Student: What is the target, and where does the binder sit?

Tutor: It is a cupin type-2 domain-containing protein from Bacillaceae. The binder, an antibody Fv, is modelled against strands and loops where acidic side chains border a hydrophobic patch.

Student: These are the starting sequences.

Target: MEQSKRQHVIGDEHMGYSYELLAKSRFSSVEPTIVHVTPKDQNVRHDPYTHTEDEFIYILQGTIELFYDDDTYEMSQGDTAYFKGSKPHLFVPVDNIGAKVLTIFIENP

Starting Fv: VH: EVQLVESGGGLVQPGKSLKLSCEASGFTISDYRMHWVRQAPGRGLESVAYISKGEGTTKYADAVKGRFTVSRDNAKNLLFLQMNILKSEDTAMYYCARFSFYKGYWGQGTMVTVSS VL: DIQMTQSPSSLPASLGDRVTINCQASQDIRSQLNWYQQKPGKAPKLLIYYADNLADGVPSRFSGSGSGRDSSFTISSLESEDIGSYYCQQRYDNFRTFGPGTKLEIK

In silico complex, binder last:
């Protein structure tokens, strides 16, 4: 999909995200997105969420704190993670720049 | 829903032993770091011990090191605290706890009184 | 081991007051700090996580801030149900050490 045809979806303000959909697929078990994590100084509330899909993430730009279940992990550009979306999780901004995260949602078999 | 229920507290003489239990439900105890936290009457919260997930690395507060042992029975989803050589300063409410990044899960506590 | 201190240890305040409680760690813990409220006879309840995030269902009059070694907790306008003890807790290492607590009383 060409970049100019990507759909931006404004996320829940409690999560501090907006999304870019990277593929047109209604029946795919895989949904690639770019998650835009808003800067820390925008003072958004960060509620964790859960879903059935697993996630693969790749930090394209910036730094986040990945909150995952009982632990937190600092992740910067080039870092990757794979985790179960059914556990509570959240991308938290650590600075006033924000972050871009390639996020691939993977439907569990 | 996550629930934690402590038991095994009571009145015990100095120098004696007591074993506390914590029954976990709503999650598999071996997948998580589990904690014991105590609170002496009128005093603050004090972390006593933890056991890590999986094979279970343990760590203890200095005040109880060598006397207390944390363990679990994964088949029964139980966490234990074996307390040996009890002292009057061990008198406290003992809580079983799990700490996620956005929630603390606590039991109701079980009271241990060490008195001659 | 990470040591935590809190000030003040006891805090009498009037309804509607702005109340601030401070917490200091013996080393840099970044923003790995939570705040708990404990009502008499109850288990503690998490109010603030990762220094400044409100836990689910917590009123907006509660807030937190801080990074490094120093953190603070604020109630913008004290209400009668806010009576209790308040504890900071570090999450930088696995031990999850608590501060000694602050007893908040309505005078």
């Amino acid at each position: 999909m060409e970049q100019s045809k990507r759909q931006h979806v404004i996320g829940d303000e409690h999560m501090g995200y907006s999304y870019e959909l990277l593929a047109k697929s209604r029946f795919s078990s895989v949904e690639p997105t770019i998650v835009h994590v808003t800067p820390k100084d925008q003072n958004v509330r960060h509620d964790p969420y859960t879903h059935t899909e697993d996630e693969f993430i790749y930090i394209l730009q910036g730094t986040i704190e990945l909150f995952y279940d009982d632990d937190t992990y600092e992740m910067s550009q080039g870092d990757t993670a794979y985790f179960k979306g059914s556990k509570p999780h959240l991308f938290v901004p650590v600075d006033n720049i924000g972050a871009k995260v390639l996020t691939i949602f993977i439907e569990n078999p | 829903e996550v629930q934690l229920v402590e038991s095994g507290g009571g009145l015990v003489q100095p120098g004696k032993s007591l074993k506390l239990s914590c029954e976990a439900s709503g999650f598999t105890i071996s997948d998580y770091r589990m904690h014991w936290v105590r609170q002496a009457p009128g005093r603050g919260l004090e972390s006593v011990a933890y056991i890590s997930k999986g094979e279970g690395t343990t760590k203890y507060a200095d005040a109880v090191k060598g006397r207390f042992t944390v363990s679990r029975d994964n088949a029964k989803n139980l966490l234990f605290l074996q307390m040996n050589i009890l002292k009057s300063e061990d008198t406290a409410m003992y809580y079983c706890a799990r700490f996620s990044f956005y929630k603390g899960y606590w039991g109701q506590g079980t009271m241990v009184t060490v008195s001659s | 081991d990470i040591q935590m201190t809190q000030s003040p240890s006891s805090l009498p305040a009037s309804l509607g007051d702005r109340v601030t409680i401070n917490c200091q760690a013996s080393q840099d813990i970044r923003s790995q700090l939570n705040w708990y409220q404990q009502k008499p006879g109850k288990a503690p309840k998490l109010l603030i996580y990762y220094a400044d995030n409100l836990a689910d269902g917590v009123p907006s009059r509660f807030s937190g801030s801080g990074s490094g070694r120093d953190s603070s907790f604020t109630i913008s306008s004290l209400e009668s149900e806010d009576i209790g003890s308040y504890y900071c807790q570090q999450r930088y290492d696995n031990f999850r050490t608590f501060g000694p607590g602050t007893k908040l009383e309505i005078k």

How should I read the interface?

Tutor: Every structure and every effect on binding here is a computational judgment, with nothing measured. H: and L: mark the antibody's heavy and light chains, and unprefixed residues belong to the target. Numbering runs sequentially along each chain rather than following an antibody scheme.

Initially, H:Y32, H:R33, H:R98, L:R91 and L:R96 surround the acidic run D69, D70 and D71, while L:R30 pairs with E65 and E74. H:F101 lies among P48, F67, P88 and their neighbors, and L:Y49 reaches the backbone of H46.

Student: What does H:S52E + H:S100P do?

Tutor: The pair is predicted to boost binding and becomes the current lead. Position H:52 makes no stable target contact before or after. In CDR-H3, proline rests against D70 as serine did. Nearby, H:Y102 gains a hydrogen bond to D69 and leaves P48, and H:Y32 stops packing against D69. Proline may stiffen the loop in a useful shape, but neither substitution is tested alone.

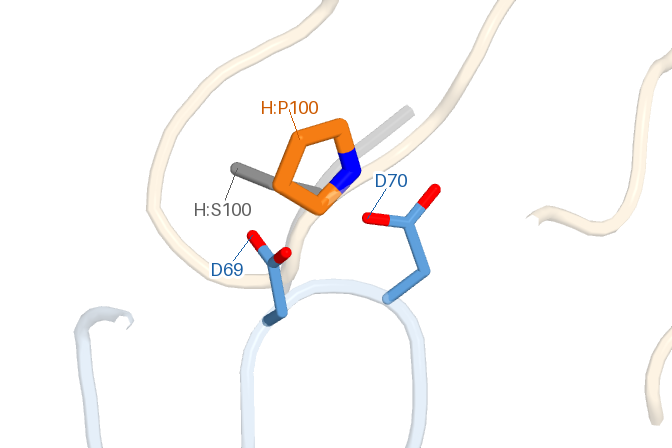
H:S100P beside D69 and D70, with the old side chain gray, the new one orange and target residues blue. Each close-up shows one of several predicted models, with close polar atoms joined by dashes; a bond that most other predictions lack is treated as absent in the text.

Student: What about L:R91N?

Tutor: Predicted affinity is essentially unchanged, so the current lead stays. The CDR-L3 arginine hydrogen-bonds to the backbone of D70, whereas asparagine only grazes T72. That bond appears dispensable here.

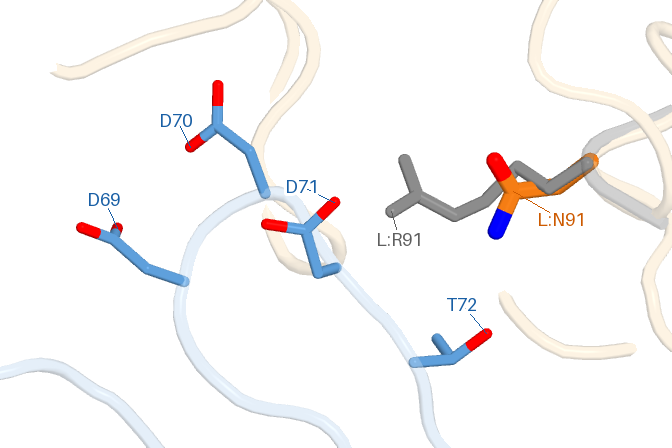
L:R91N with target residues D69, D70, D71 and T72.

Student: How does H:Y32W + L:N53G fare?

Tutor: It is strongly disfavored by the calculation and dropped. In the current lead, H:Y32 hydrogen-bonds to D69 and K87, and L:N53 to the backbone of H46. The variant cannot be placed reliably on the target, so its contacts are unknown. Tryptophan lacks the hydroxyl and glycine may loosen CDR-L2, so either could contribute.

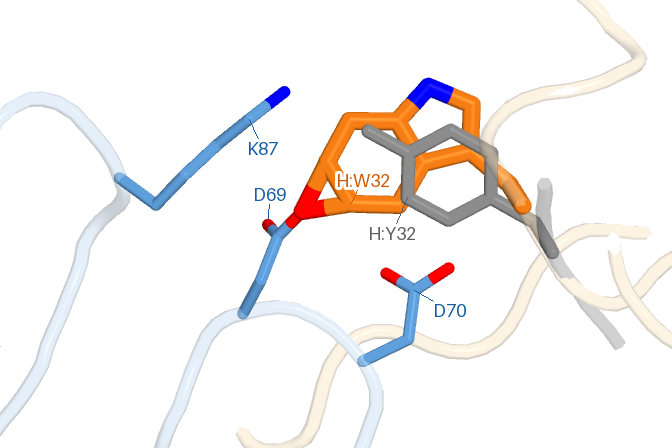
H:Y32W with target residues D69, D70 and K87.

Student: And L:R30Y?

Tutor: Predicted affinity falls sharply, so arginine stays. From CDR-L1 it forms salt bridges with E65 and E74, while tyrosine finds no lasting partner. A neutral ring probably cannot replace a positive charge beside these glutamates.

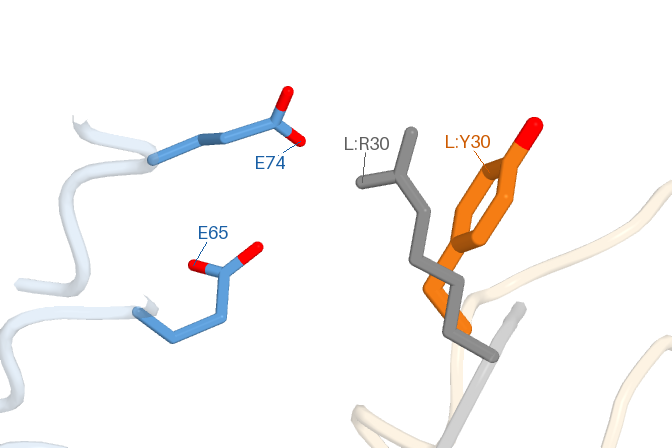
L:R30Y with target residues E65 and E74.

Student: What happens with H:Y102T?

Tutor: It is predicted to diminish binding and is set aside. The CDR-H3 tyrosine bonds to D69 and leans on P88; threonine touches P48 instead. Its neighbor H:F101 also loses contact with Y68 and P88, along with its backbone bond to D69. New light-chain hydrogen bonds to D47 and E65 apparently do not compensate.

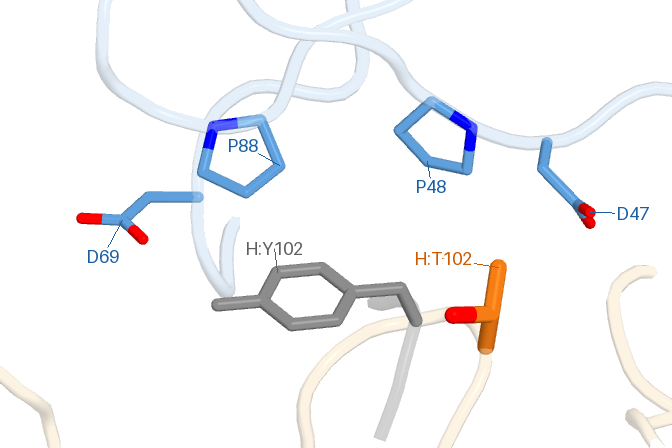
H:Y102T with target residues D47, P48, D69 and P88.

Student: And H:Y102I, at the same position?

Tutor: That is also computed to be unfavorable, so tyrosine remains. Isoleucine likewise trades D69 and P88 for P48, and H:F101 again loses P88. Since polar and nonpolar branched residues both fall short, tyrosine's reach, ring and terminal hydroxyl probably matter together.

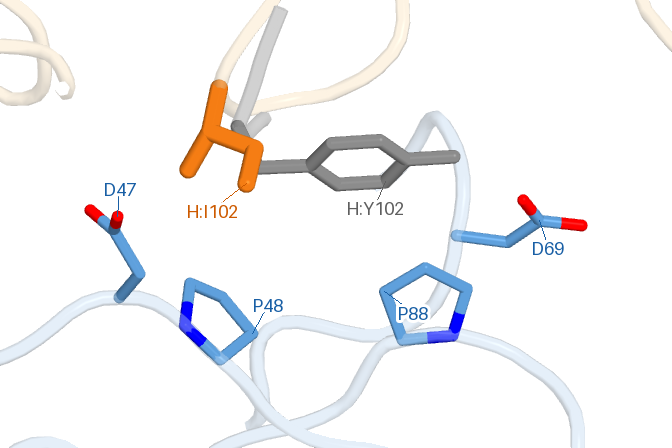
H:Y102I with target residues D47, P48, D69 and P88.

Student: What comes of H:R33A + H:F101L?

Tutor: Predicted affinity falls, and neither is kept. Alanine removes the CDR-H1 salt bridge to D71, although L:R96 picks one up. Phenylalanine nestles among P48, F67, Y68, D69, P88, H89 and L90; leucine meets only F67 and T72, and its backbone bond moves from D69 to D70. Lost charge, poorer filling or both could be responsible.

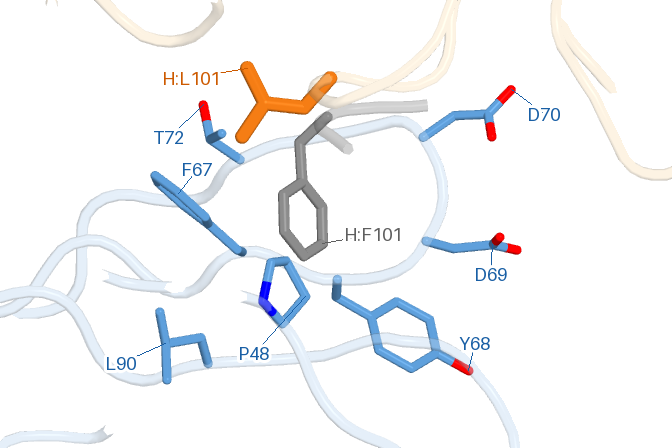
H:F101L with target residues including P48, F67, D69, D70 and T72.

Student: What does the step to L:L54Y give?

Tutor: It is computed to be about neutral and is not adopted. This CDR-L2 position exchanges a backbone hydrogen bond to R45 for packing against it, and L:N53 gains a bond to H46. The changes seem to balance.

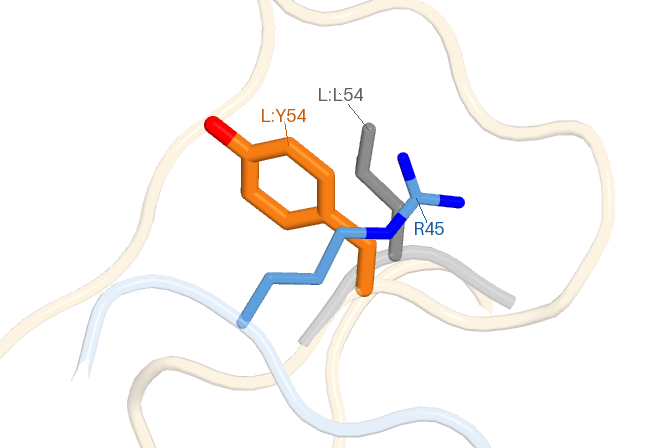
L:L54Y with target residue R45.

Student: How about L:Y49G?

Tutor: The calculation disfavors it, so tyrosine is retained. Although a framework residue, L:Y49 bonds to the backbone of H46 and lies against P48. Glycine does neither, and H:Y102 moving onto P48 does not appear to make up for that.

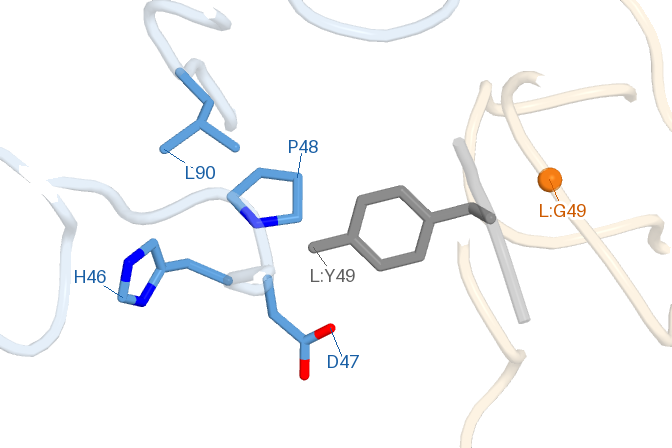
L:Y49G with target residues H46, D47, P48 and L90.

Student: And H:Y102R + L:Y49H?

Tutor: Predicted affinity falls steeply, leaving the current lead in place. No trustworthy bound arrangement emerges, so new contacts cannot explain it. The original tyrosines hold D69, P88, H46 and P48 between them, and replacing both may remove too much support.

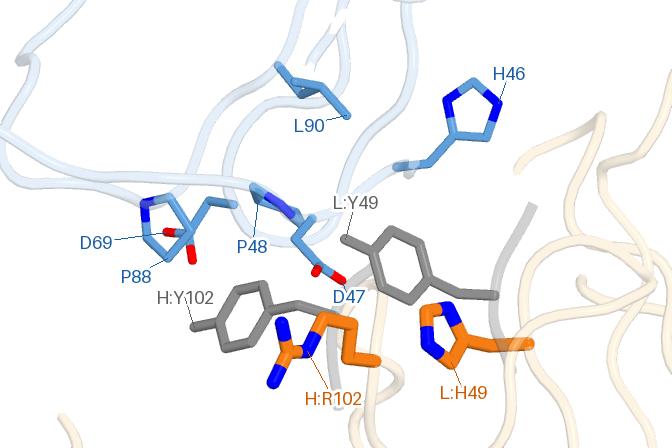
H:Y102R + L:Y49H with target residues including H46, P48, D69 and P88.

Student: What is the effect of L:S31K + L:L54I?

Tutor: The pair is predicted to diminish binding and is discarded. L:S31 hydrogen-bonds to K40, whereas lysine puts a positive charge near that positive side chain. Isoleucine loses the backbone bond to R45 and merely brushes V44 and R45. Repulsion is plausible, but this step does not isolate it.

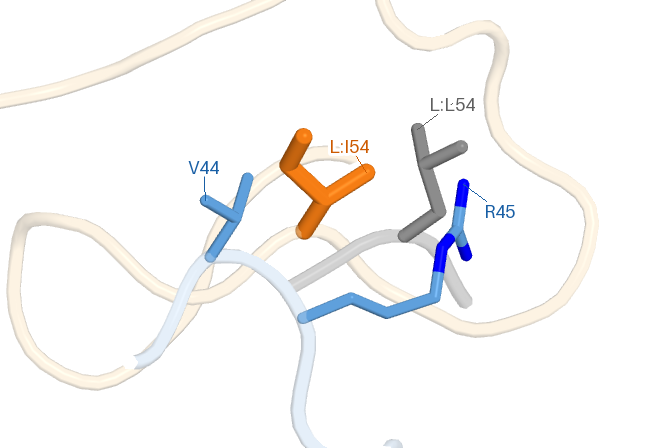
L:L54I with target residues V44 and R45.

Student: What about H:R98N + H:F101W?

Tutor: It is computed to be highly unfavorable and is not carried forward. Asparagine gives up the salt bridges to D69 and D70, while H:Y32 loses its bond to K87 and H:Y102 its bond to D69. Tryptophan preserves phenylalanine's contacts except P88. That points toward the missing arginine, even with H:K53 now reaching D70, though the larger ring may also disturb its neighbors.

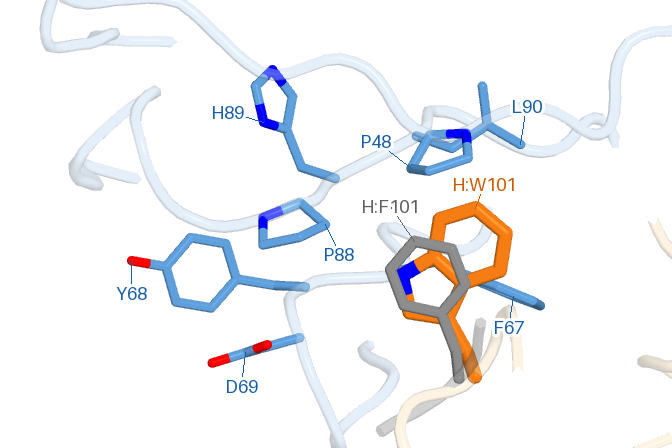
H:F101W with target residues including P48, F67, P88 and L90.

Student: How does L:N53S turn out?

Tutor: It is favored by the calculation and joins the current lead. Asparagine packs against H46 and bonds to its backbone; serine hardly reaches it, but L:Y50 now settles against that histidine. A smaller residue may let CDR-L2 fit better, though the contacts do not clearly explain the gain.

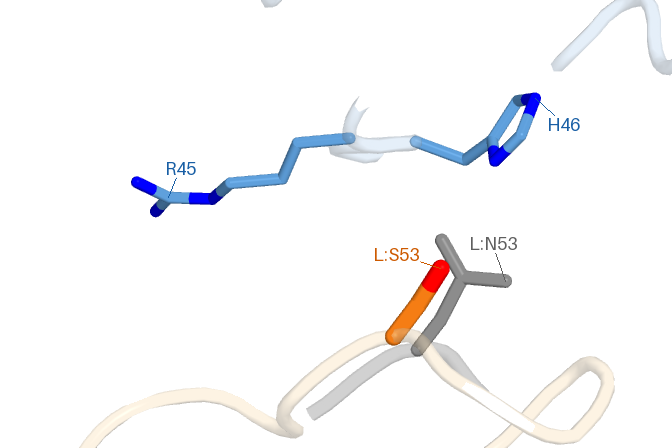
L:N53S with target residues R45 and H46.

Student: And H:P100N + L:R91Q?

Tutor: This is predicted to diminish binding greatly, so both are rejected. Asparagine swaps proline's packing against D70 for contact and a hydrogen bond with D69, while H:Y102 loses its own bond there. Glutamine gives up the D70 backbone and only skims F67 and T72. Because L:R91N was tolerated, losing proline is the likelier cause, but glutamine is not tested separately.

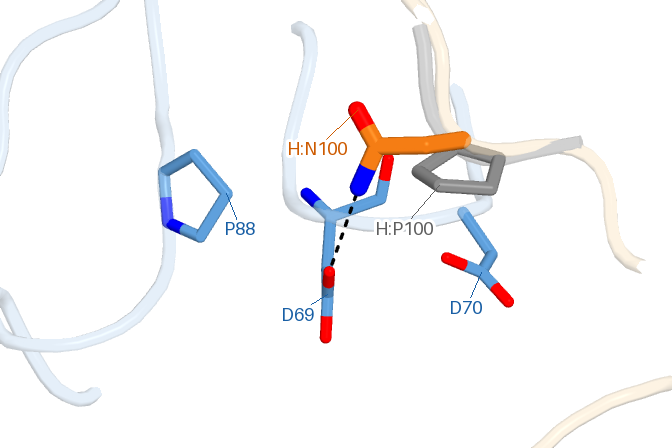
H:P100N with target residues D69, D70 and P88.

Student: What does L:Y50V do?

Tutor: Predicted affinity rises, making this the current lead. Valine keeps tyrosine's hydrophobic contacts with F67 and V92 while releasing H46 and the backbone of P93. L:D52 and L:S53 now hydrogen-bond to H46, suggesting that less bulk lets them approach. The gain comes despite H:Y32 losing its bond to D69 and the L:R30 salt bridge with E65 giving way to packing.

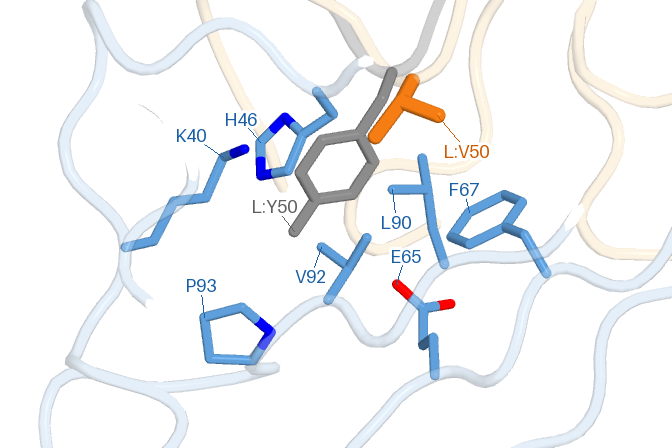
L:Y50V with target residues including H46, F67, V92 and P93.

Student: What about H:F101Y + L:R30Y?

Tutor: The calculation strongly disfavors it, and the current lead stands. The modelled complex is too uncertain to read contacts from. L:R30Y removes the charge that pairs with E74 and was already costly alone, so the effect of adding a hydroxyl at H:101 remains unresolved.

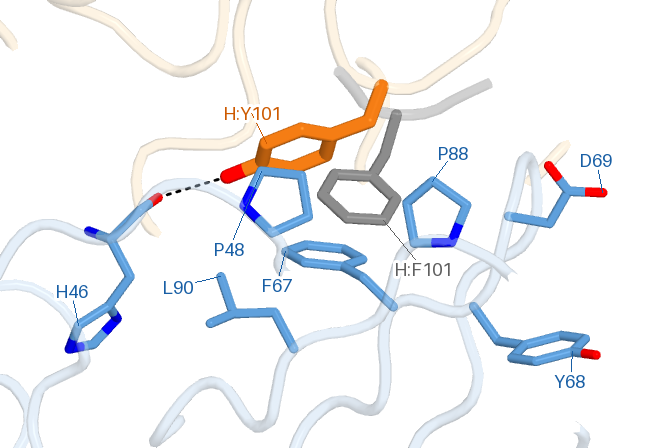
H:F101Y with target residues including P48, F67, D69 and P88.

Student: Which design comes out best overall?

Tutor: The one carrying H:S52E + H:S100P + L:N53S + L:Y50V. It is strongly favored over the start by the calculation, and its interface is predicted with confidence.

Its sequence: VH: EVQLVESGGGLVQPGKSLKLSCEASGFTISDYRMHWVRQAPGRGLESVAYIEKGEGTTKYADAVKGRFTVSRDNAKNLLFLQMNILKSEDTAMYYCARFPFYKGYWGQGTMVTVSS VL: DIQMTQSPSSLPASLGDRVTINCQASQDIRSQLNWYQQKPGKAPKLLIYVADSLADGVPSRFSGSGSGRDSSFTISSLESEDIGSYYCQQRYDNFRTFGPGTKLEIK

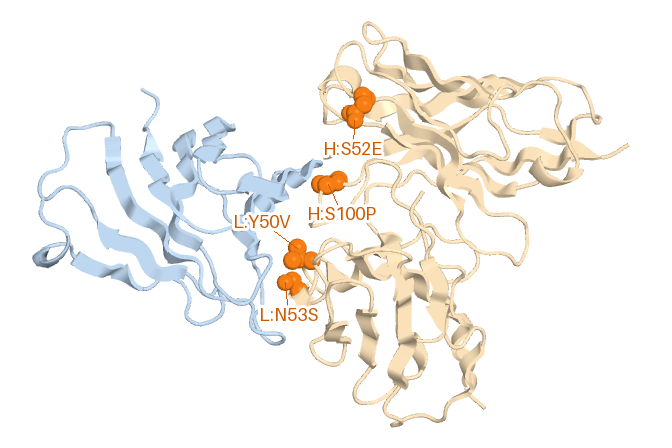
The whole final complex, with the target pale blue, the binder pale orange and side chains that differ from the start as orange spheres.

Student: So what does this target want from a binder?

Tutor: The predictions favor positive charges facing its acidic residues. The clearest case is L:R30 near E65 and E74. H:R98 at D69 and D70 and H:R33 at D71 fit the pattern, though their evidence comes from paired substitutions.

They also favor an aromatic core: H:F101 in the hydrophobic patch, H:Y102 spanning D69 and P88, and L:Y49 against H46 and P48. Proline at H:100 may help shape it. In CDR-L2, smaller residues are preferred, with valine at L:50 against F67 and V92 and serine at L:53 beside H46. L:54 and L:91 tolerate some change.

The predictions argue against neutralizing the arginines at L:30, H:33 or H:98, shrinking the core aromatics and, more tentatively, placing a positive charge beside K40.